The target is an SRPBCC family protein from Bacillaceae.

Target sequence: MIAFTDQIVVSKSIEETFDYASNMENSPKILANVDEVTKMTDGPIGQHTKFKEVREIRGKKAEAIIEYISFSKNKSYSARSALQGLETIYHYEFSETEGGTRIDFSCEVNTKGLKMRIIRPFFIKILKQEDSQHLTKLKDALEANS

Starting minibinder sequence: ELYFDVYSDDEEFNESMRKLYNKDIKSVEDAKEIARLLVSLLGISNVKVYAYRPNGKIIAYFEISEEGEEEEEVQ

Here is the predicted structure of the unmutated complex.
Amino acid sequence: MIAFTDQIVVSKSIEETFDYASNMENSPKILANVDEVTKMTDGPIGQHTKFKEVREIRGKKAEAIIEYISFSKNKSYSARSALQGLETIYHYEFSETEGGTRIDFSCEVNTKGLKMRIIRPFFIKILKQEDSQHLTKLKDALEANS
Amino acid sequence: ELYFDVYSDDEEFNESMRKLYNKDIKSVEDAKEIARLLVSLLGISNVKVYAYRPNGKIIAYFEISEEGEEEEEVQ
Repeated sequence: MIAFTDQIVVSKSIEETFDYASNMENSPKILANVDEVTKMTDGPIGQHTKFKEVREIRGKKAEAIIEYISFSKNKSYSARSALQGLETIYHYEFSETEGGTRIDFSCEVNTKGLKMRIIRPFFIKILKQEDSQHLTKLKDALEANS
Repeated sequence: ELYFDVYSDDEEFNESMRKLYNKDIKSVEDAKEIARLLVSLLGISNVKVYAYRPNGKIIAYFEISEEGEEEEEVQ
């Protein structure tokens, strides 16, 4: 199910915006609660690229493995993380606009099993608290070096 | 029929947890399994659960945290 969506316009070219956004190793510069991100796969960033992400959430370290399950350069990509029957997929779509580049974001959350379905609304609440401002912070980072 | 009261150190989530527990959870064993997920998967601190009958009689109490589980005997 789609848990939440967001959109923003960044005053940069689509190539510059896409390249910065799709390189998850930039995340610690964008999001204060991301301590480090390390690319785990060889080769250029694309479909099947994996990152290890370490965040601080409510004072505690949390690790996740993020995989790009779809990737179309300068157009779209989807980042997937799953643990114990909870799956989160962030979808990003990029398009050219008069103001620069438009990013359309959606967060998809899927569950397997009854107990995970029960906690899903609570998980979505936590997820929104952590990530609701991430597009704004991405814009700030990209535009700071204009 | 069982009712639950729920507490944690993450107090902003306590009301949401109480709604979850009293809507879908029917047994003490299920209540423990959900509490383990809240702690291990979602990082909620020090979940304490009281299970009681409609007449107010408490039949179980348990606490789950990163450090382990504590439980009192059911009378």

Every structure and outcome here comes from computation, not from measurement.

## Trial 1: positions 17 and 19

Following mutation of methionine 17 to glutamine and lysine 19 to glutamate, the binder is predicted to bind less tightly than the starting design, our first baseline. Both residues sit in its first helix, where Met17 rests against the target's Phe122 and Lys19 has no lasting contact. The variant cannot be placed reliably. A polar amide may suit the aromatic ring poorly, but the charge reversal could also contribute.

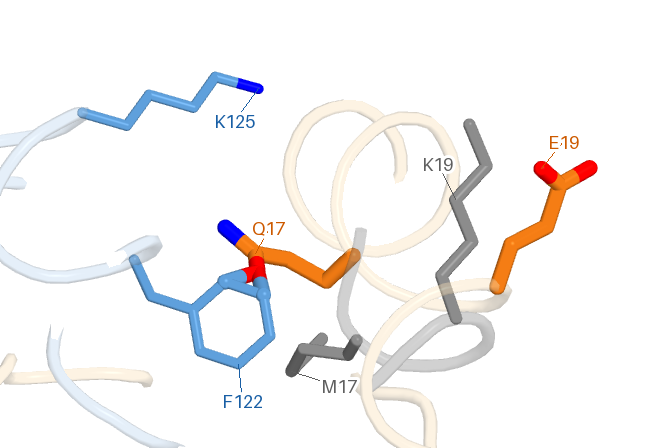
Methionine 17 to glutamine and lysine 19 to glutamate near Phe122 and Lys125, with old side chains gray, new ones orange and target residues blue. Throughout, dashed lines are the polar contacts of just the one model drawn; the discussion ignores those that don't recur across predictions.

## Trial 2: positions 20 and 21

Here we model leucine 20 to alanine and tyrosine 21 to phenylalanine, which appear to enhance binding. Position 20 trades the target's Ile118 and Ile119 for Phe122, while neither ring at 21 makes steady contact. The binder's Leu37 and Leu38 now reach Ile119, and its Glu12 pairs with the target's Arg58, although backbone hydrogen bonds to that arginine disappear. The smaller side chain may let the helices reseat, but neither mutation is isolated. Both enter the baseline.

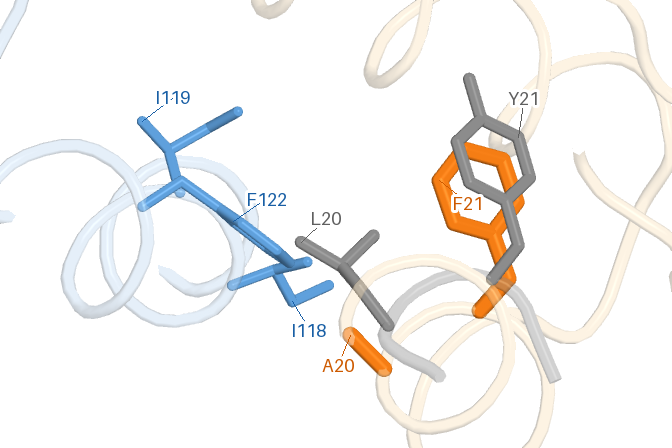
Leucine 20 to alanine and tyrosine 21 to phenylalanine, with the target's Ile118, Ile119 and Phe122.

## Trial 3: positions 17, 33 and 41

The predicted affinity with methionine 17 to alanine, glutamate 33 to glutamine and leucine 41 to phenylalanine trails the baseline's. Ala17 still touches the target's Phe122. In the binder's second helix, Gln33 replaces a salt bridge to Lys115 with a hydrogen bond, and Phe41 keeps Leu83 while exchanging Met116 for Gln84, Leu86 and Ile119. Thinner coverage of Phe122 could be the cost, though the effects are entangled.

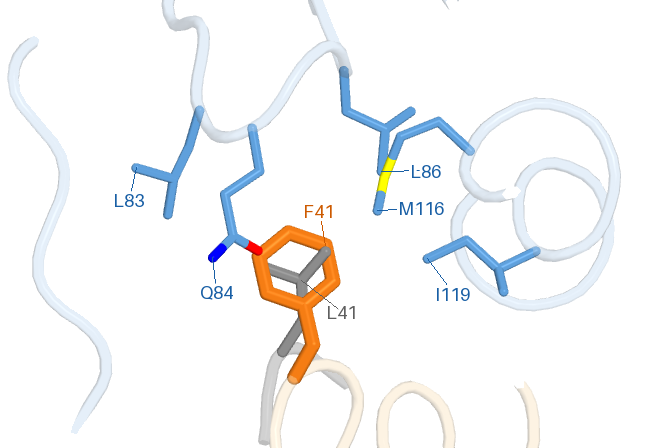
Leucine 41 to phenylalanine among the target's Leu83, Gln84, Leu86, Met116 and Ile119.

## Trial 4: positions 10, 12 and 33

With aspartate 10 to leucine, glutamate 12 to arginine and glutamate 33 to lysine, the binder is expected to bind far less tightly. No dependable arrangement emerges. In the baseline, Asp10 and Glu12 pair with the target's Arg58, and Glu33 with Lys115. Removing these acids and putting positive charges opposite positive charges plausibly turns attraction into repulsion.

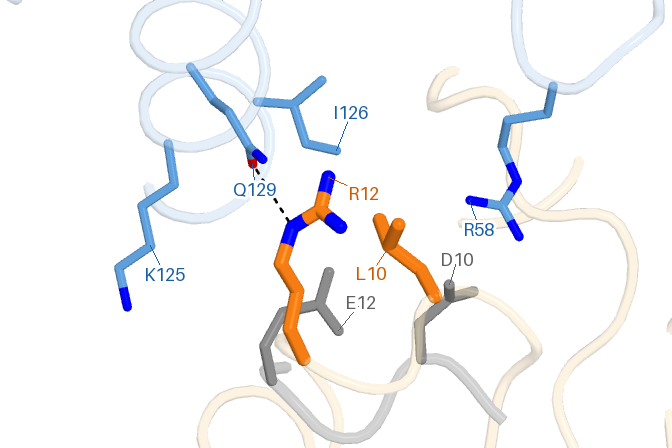
Glutamate 12 to arginine and aspartate 10 to leucine, with the target's Arg58, Lys125, Ile126 and Gln129.

## Trial 5: position 33

Modeling glutamate 33 to alanine leaves binding apparently unaffected. The salt bridge to the target's Lys115 goes, but Ala33 still touches the lysine and the binder's Leu37 joins it. That bridge seems dispensable, which also makes Gln33 a less likely culprit in trial 3. The baseline keeps glutamate.

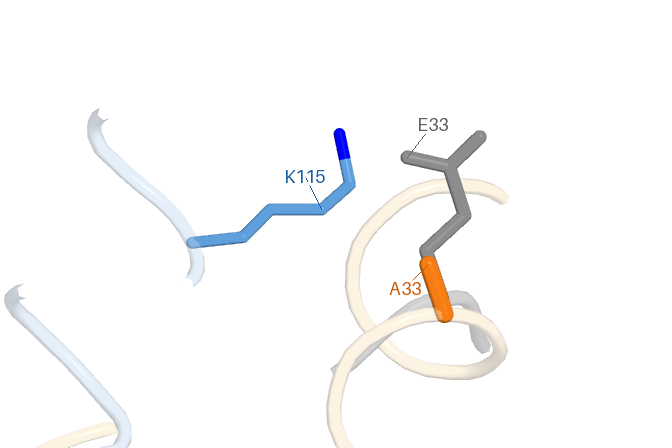
Glutamate 33 to alanine beside the target's Lys115.

## Trial 6: positions 24, 38 and 66

The computed affinity with aspartate 24 to histidine, leucine 38 to aspartate and glutamate 66 to alanine falls far below the baseline's. The binder docks differently. Position 24 loses the target's Ile118, loop position 66 loses Lys60, and Asp38 pairs with Arg58 where leucine lay against Ile119 and Phe122. I suspect the carboxylate is unwelcome on that hydrophobic surface, though its partners may share the blame.

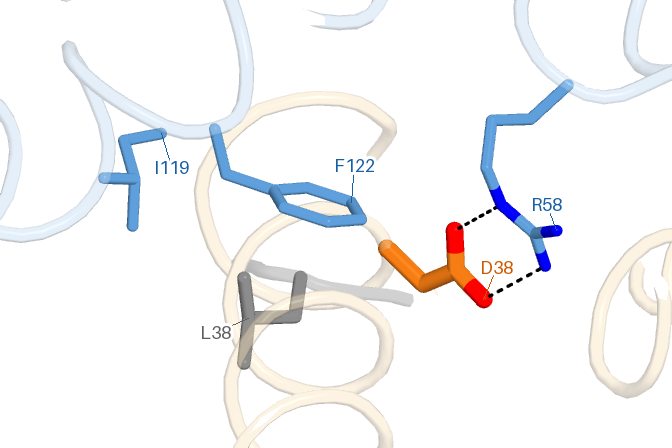
Leucine 38 to aspartate, with the target's Arg58, Ile119 and Phe122.

## Trial 7: position 38

After leucine 38 to arginine, predicted binding is far weaker. The model finds no convincing placement for the binder. Variants with either charge here have now fared badly, suggesting that the target's Ile119 and Phe122 need a nonpolar partner, as burying a charge means stripping away its water.

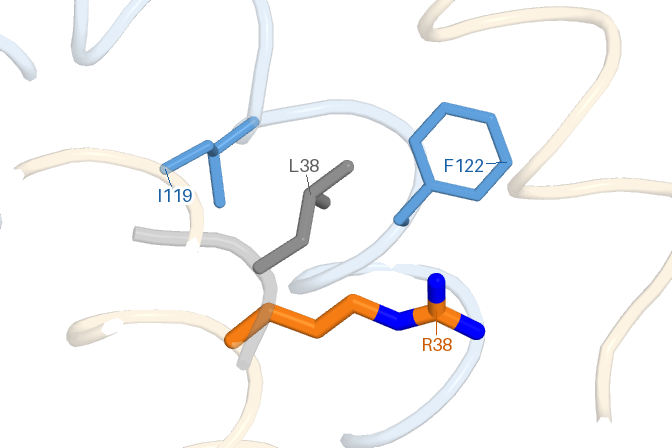
Leucine 38 to arginine near the target's Ile119 and Phe122.

## Trial 8: position 42

Next comes leucine 42 to methionine, which appears to impair binding severely. Leucine, at the end of the second helix, meets the target's Ile119, Phe122, Phe123 and Ile126. Methionine keeps all but Phe122, and the binder's Phe13 loses that ring too. Hydrophobicity alone seems insufficient, and leucine's branched shape probably matters.

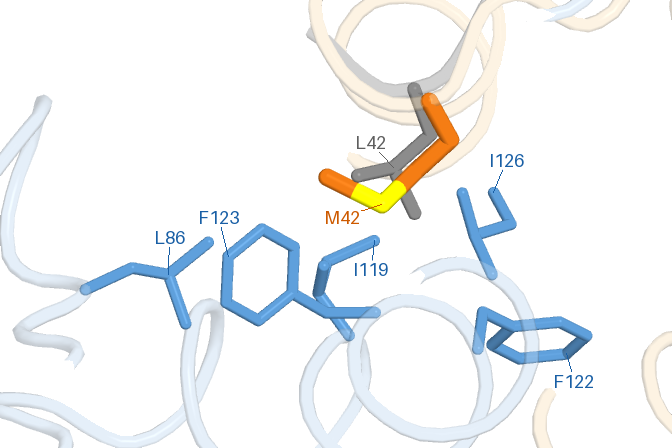
Leucine 42 to methionine among the target's Leu86, Ile119, Phe122, Phe123 and Ile126.

## Trial 9: position 30

The predicted affinity conferred by aspartate 30 to leucine exceeds the baseline's. Asp30, in the second helix, pairs with the target's Lys115 in the starting design but has no steady partner in the baseline. Leucine lies against that lysine, and the binder's Leu37 gains contact with it too. Lysine's long hydrocarbon stem offers a nonpolar surface, which likely explains the gain. Leu30 is carried forward.

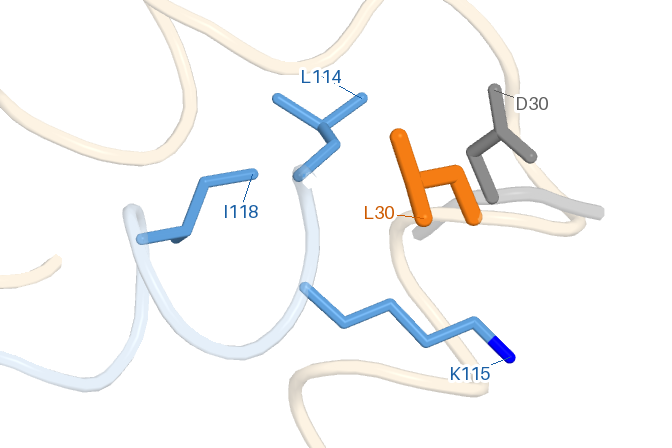
Aspartate 30 to leucine beside the target's Leu114, Lys115 and Ile118.

## Trial 10: positions 12, 20 and 24

Following glutamate 12 to tryptophan, alanine 20 to methionine and aspartate 24 to tyrosine, the binder should bind less tightly, by prediction. Trp12 gives up the salt bridge to the target's Arg58 and leans on Lys125 and Gln129. Met20 adds Pro121 to its Phe122 contact, and Tyr24 stays on Ile118. The extra bulk may hinder the first helix from seating, but the contacts single out no cause.

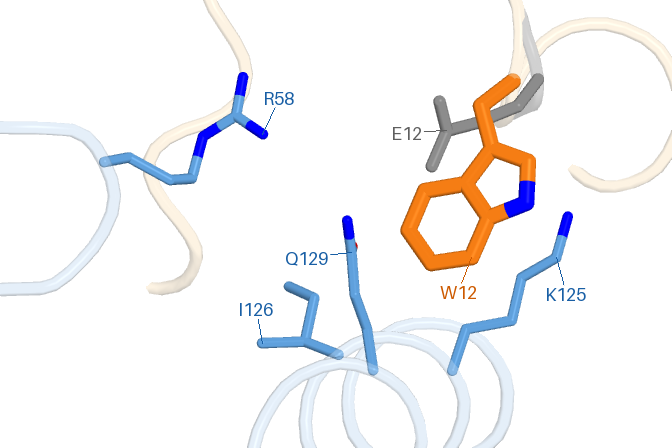
Glutamate 12 to tryptophan, with the target's Arg58, Lys125, Ile126 and Gln129.

## Trial 11: position 24

In the model, aspartate 24 to asparagine makes little difference to binding. The similarly sized amide touches the target's Ile118 just as the acid does, so the charge seems unimportant. Aspartate stays.

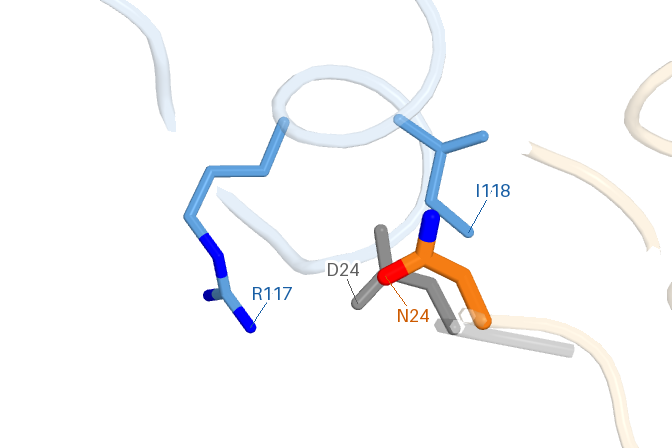
Aspartate 24 to asparagine beside the target's Arg117 and Ile118.

## Trial 12: position 42

With leucine 42 to phenylalanine, computed affinity trails the baseline's. The ring retains the target's Ile119, Phe122, Phe123 and Ile126, and the backbone gains a hydrogen bond to Arg58. However, the binder's Leu38 loses Ile119, perhaps displaced by the larger neighbor. Phenylalanine costs less than methionine, but again leucine seems the better fit.

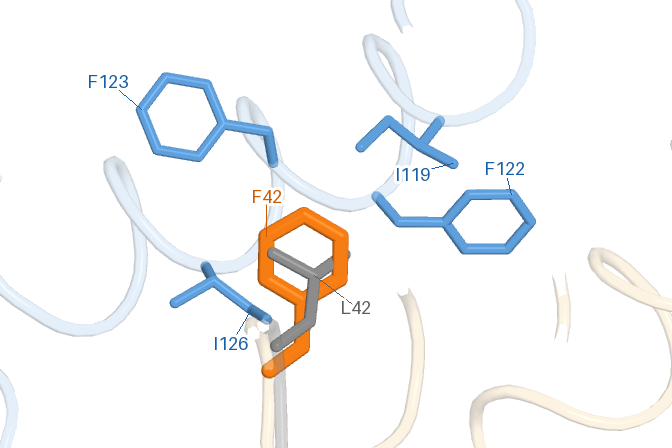
Leucine 42 to phenylalanine among the target's Ile119, Phe122, Phe123 and Ile126.

## Trial 13: positions 13 and 19

After phenylalanine 13 to leucine and lysine 19 to glutamate, the binder is expected to hold the target less tightly. Phe13 spans the target's Phe122, Lys125 and Ile126, whereas leucine reaches only Lys125. Position 19 stays clear of the target either way, so lost hydrophobic coverage is the likelier explanation, although Glu19 is never tested alone.

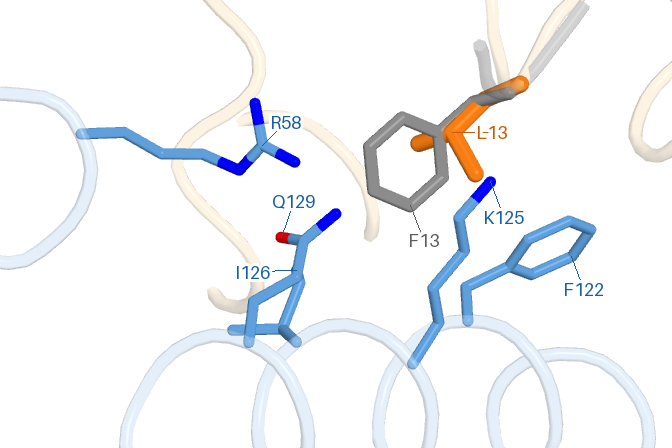
Phenylalanine 13 to leucine, with the target's Arg58, Phe122, Lys125, Ile126 and Gln129.

## Trial 14: positions 12, 16 and 37

Modeled together, glutamate 12 to phenylalanine, serine 16 to glutamine and leucine 37 to isoleucine seem to leave binding unchanged. Phe12 swaps the salt bridge with the target's Arg58 for nonpolar contact with Lys125 and Gln129. Where serine only grazes Phe122, Gln16 rests on it and hydrogen bonds to the Pro121 backbone. Ile37 preserves contact with Lys115, Met116 and Ile119. Gains and losses may cancel, and none of these mutations is kept.

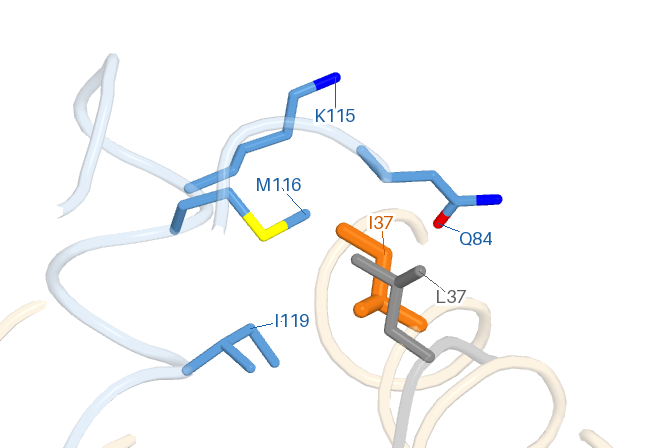
Leucine 37 to isoleucine, with the target's Gln84, Lys115, Met116 and Ile119.

## Trial 15: position 41

The affinity predicted for leucine 41 to phenylalanine roughly equals the baseline's. The side chain leaves the target's Met116 for Leu83 and Gln84, apparently an even trade, and leucine remains. This tolerance points toward Ala17 as the liability in trial 3, though the baseline has since changed.

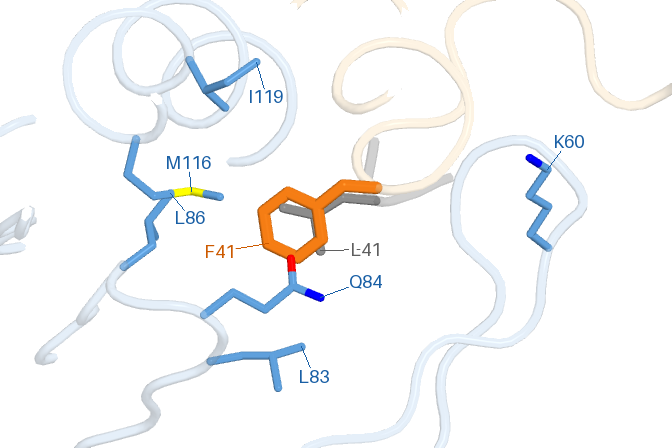
Leucine 41 to phenylalanine, with the target's Lys60, Leu83, Gln84, Leu86, Met116 and Ile119.

## Trial 16: positions 14, 16 and 65

Following asparagine 14 to glutamate, serine 16 to aspartate and serine 65 to threonine, the binder is predicted to bind more tightly. Asp16 sits against the target's Phe122 and forms a salt bridge with Lys125, while the binder's Phe13 picks up Arg58. Position 14 in the first helix and position 65 in the third strand make no steady contact before or after. The new charge pair is an appealing explanation, but it is not isolated. All three mutations join the baseline.

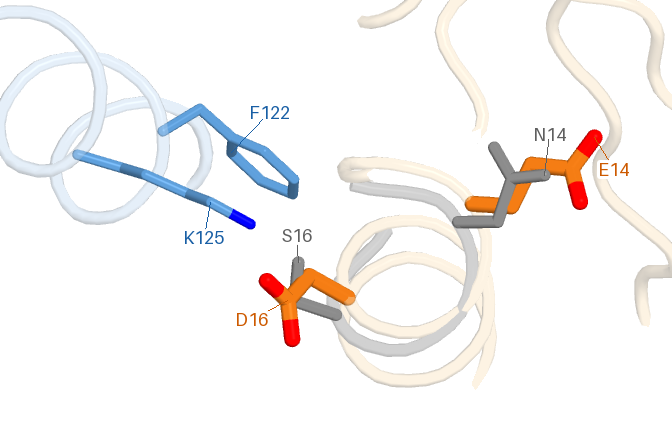
Serine 16 to aspartate and asparagine 14 to glutamate, with the target's Phe122 and Lys125.

## Trial 17: position 17

Methionine 17 to glutamine, modeled alone, appears to weaken binding greatly. As in trial 1, the binder has no trustworthy position on the target, and this time glutamine is the only change. The target's Phe122 probably needs methionine's nonpolar cover, which an amide of similar length cannot supply. Met17 stays.

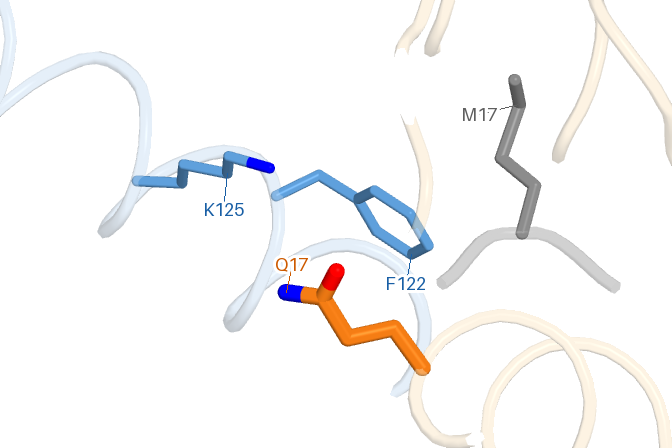
Methionine 17 to glutamine near the target's Phe122 and Lys125, with the variant laid onto the earlier design's pose.

## What the target wants

The best design comes from trial 16 and carries Glu14, Asp16, Ala20, Phe21, Leu30 and Thr65. Its interface is modeled with confidence, and its predicted binding far surpasses the starting design's.

Final sequence: ELYFDVYSDDEEFEEDMRKAFNKDIKSVELAKEIARLLVSLLGISNVKVYAYRPNGKIIAYFEITEEGEEEEEVQ

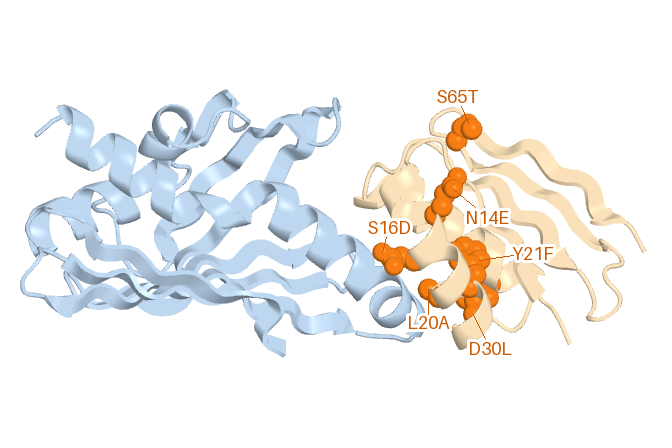
The final complex, with the target pale blue, the binder pale orange and side chains that differ from the start as orange spheres.

The predictions favor close hydrophobic coverage of the target helix bearing Ile119, Phe122, Phe123 and Ile126. The binder's Met17, Leu38 and Leu42 have the clearest support, with Phe13 likely important as well. Ile34 and Leu37 extend that surface, and leucine at 30 is preferred to aspartate against the target's Lys115. Position 20 seems best kept small, while 41 accepts leucine or phenylalanine.

Around this core, the favored design places Asp10, Asp16 and Glu66 opposite the target's Arg58, Lys125 and Lys60, though none is tested singly and the charges at binder positions 24 and 33 seem optional. The predictions argue against glutamine at 17, a charge at 38, methionine or phenylalanine at 42, and replacing several acids facing the target's basic residues with nonpolar or positive side chains.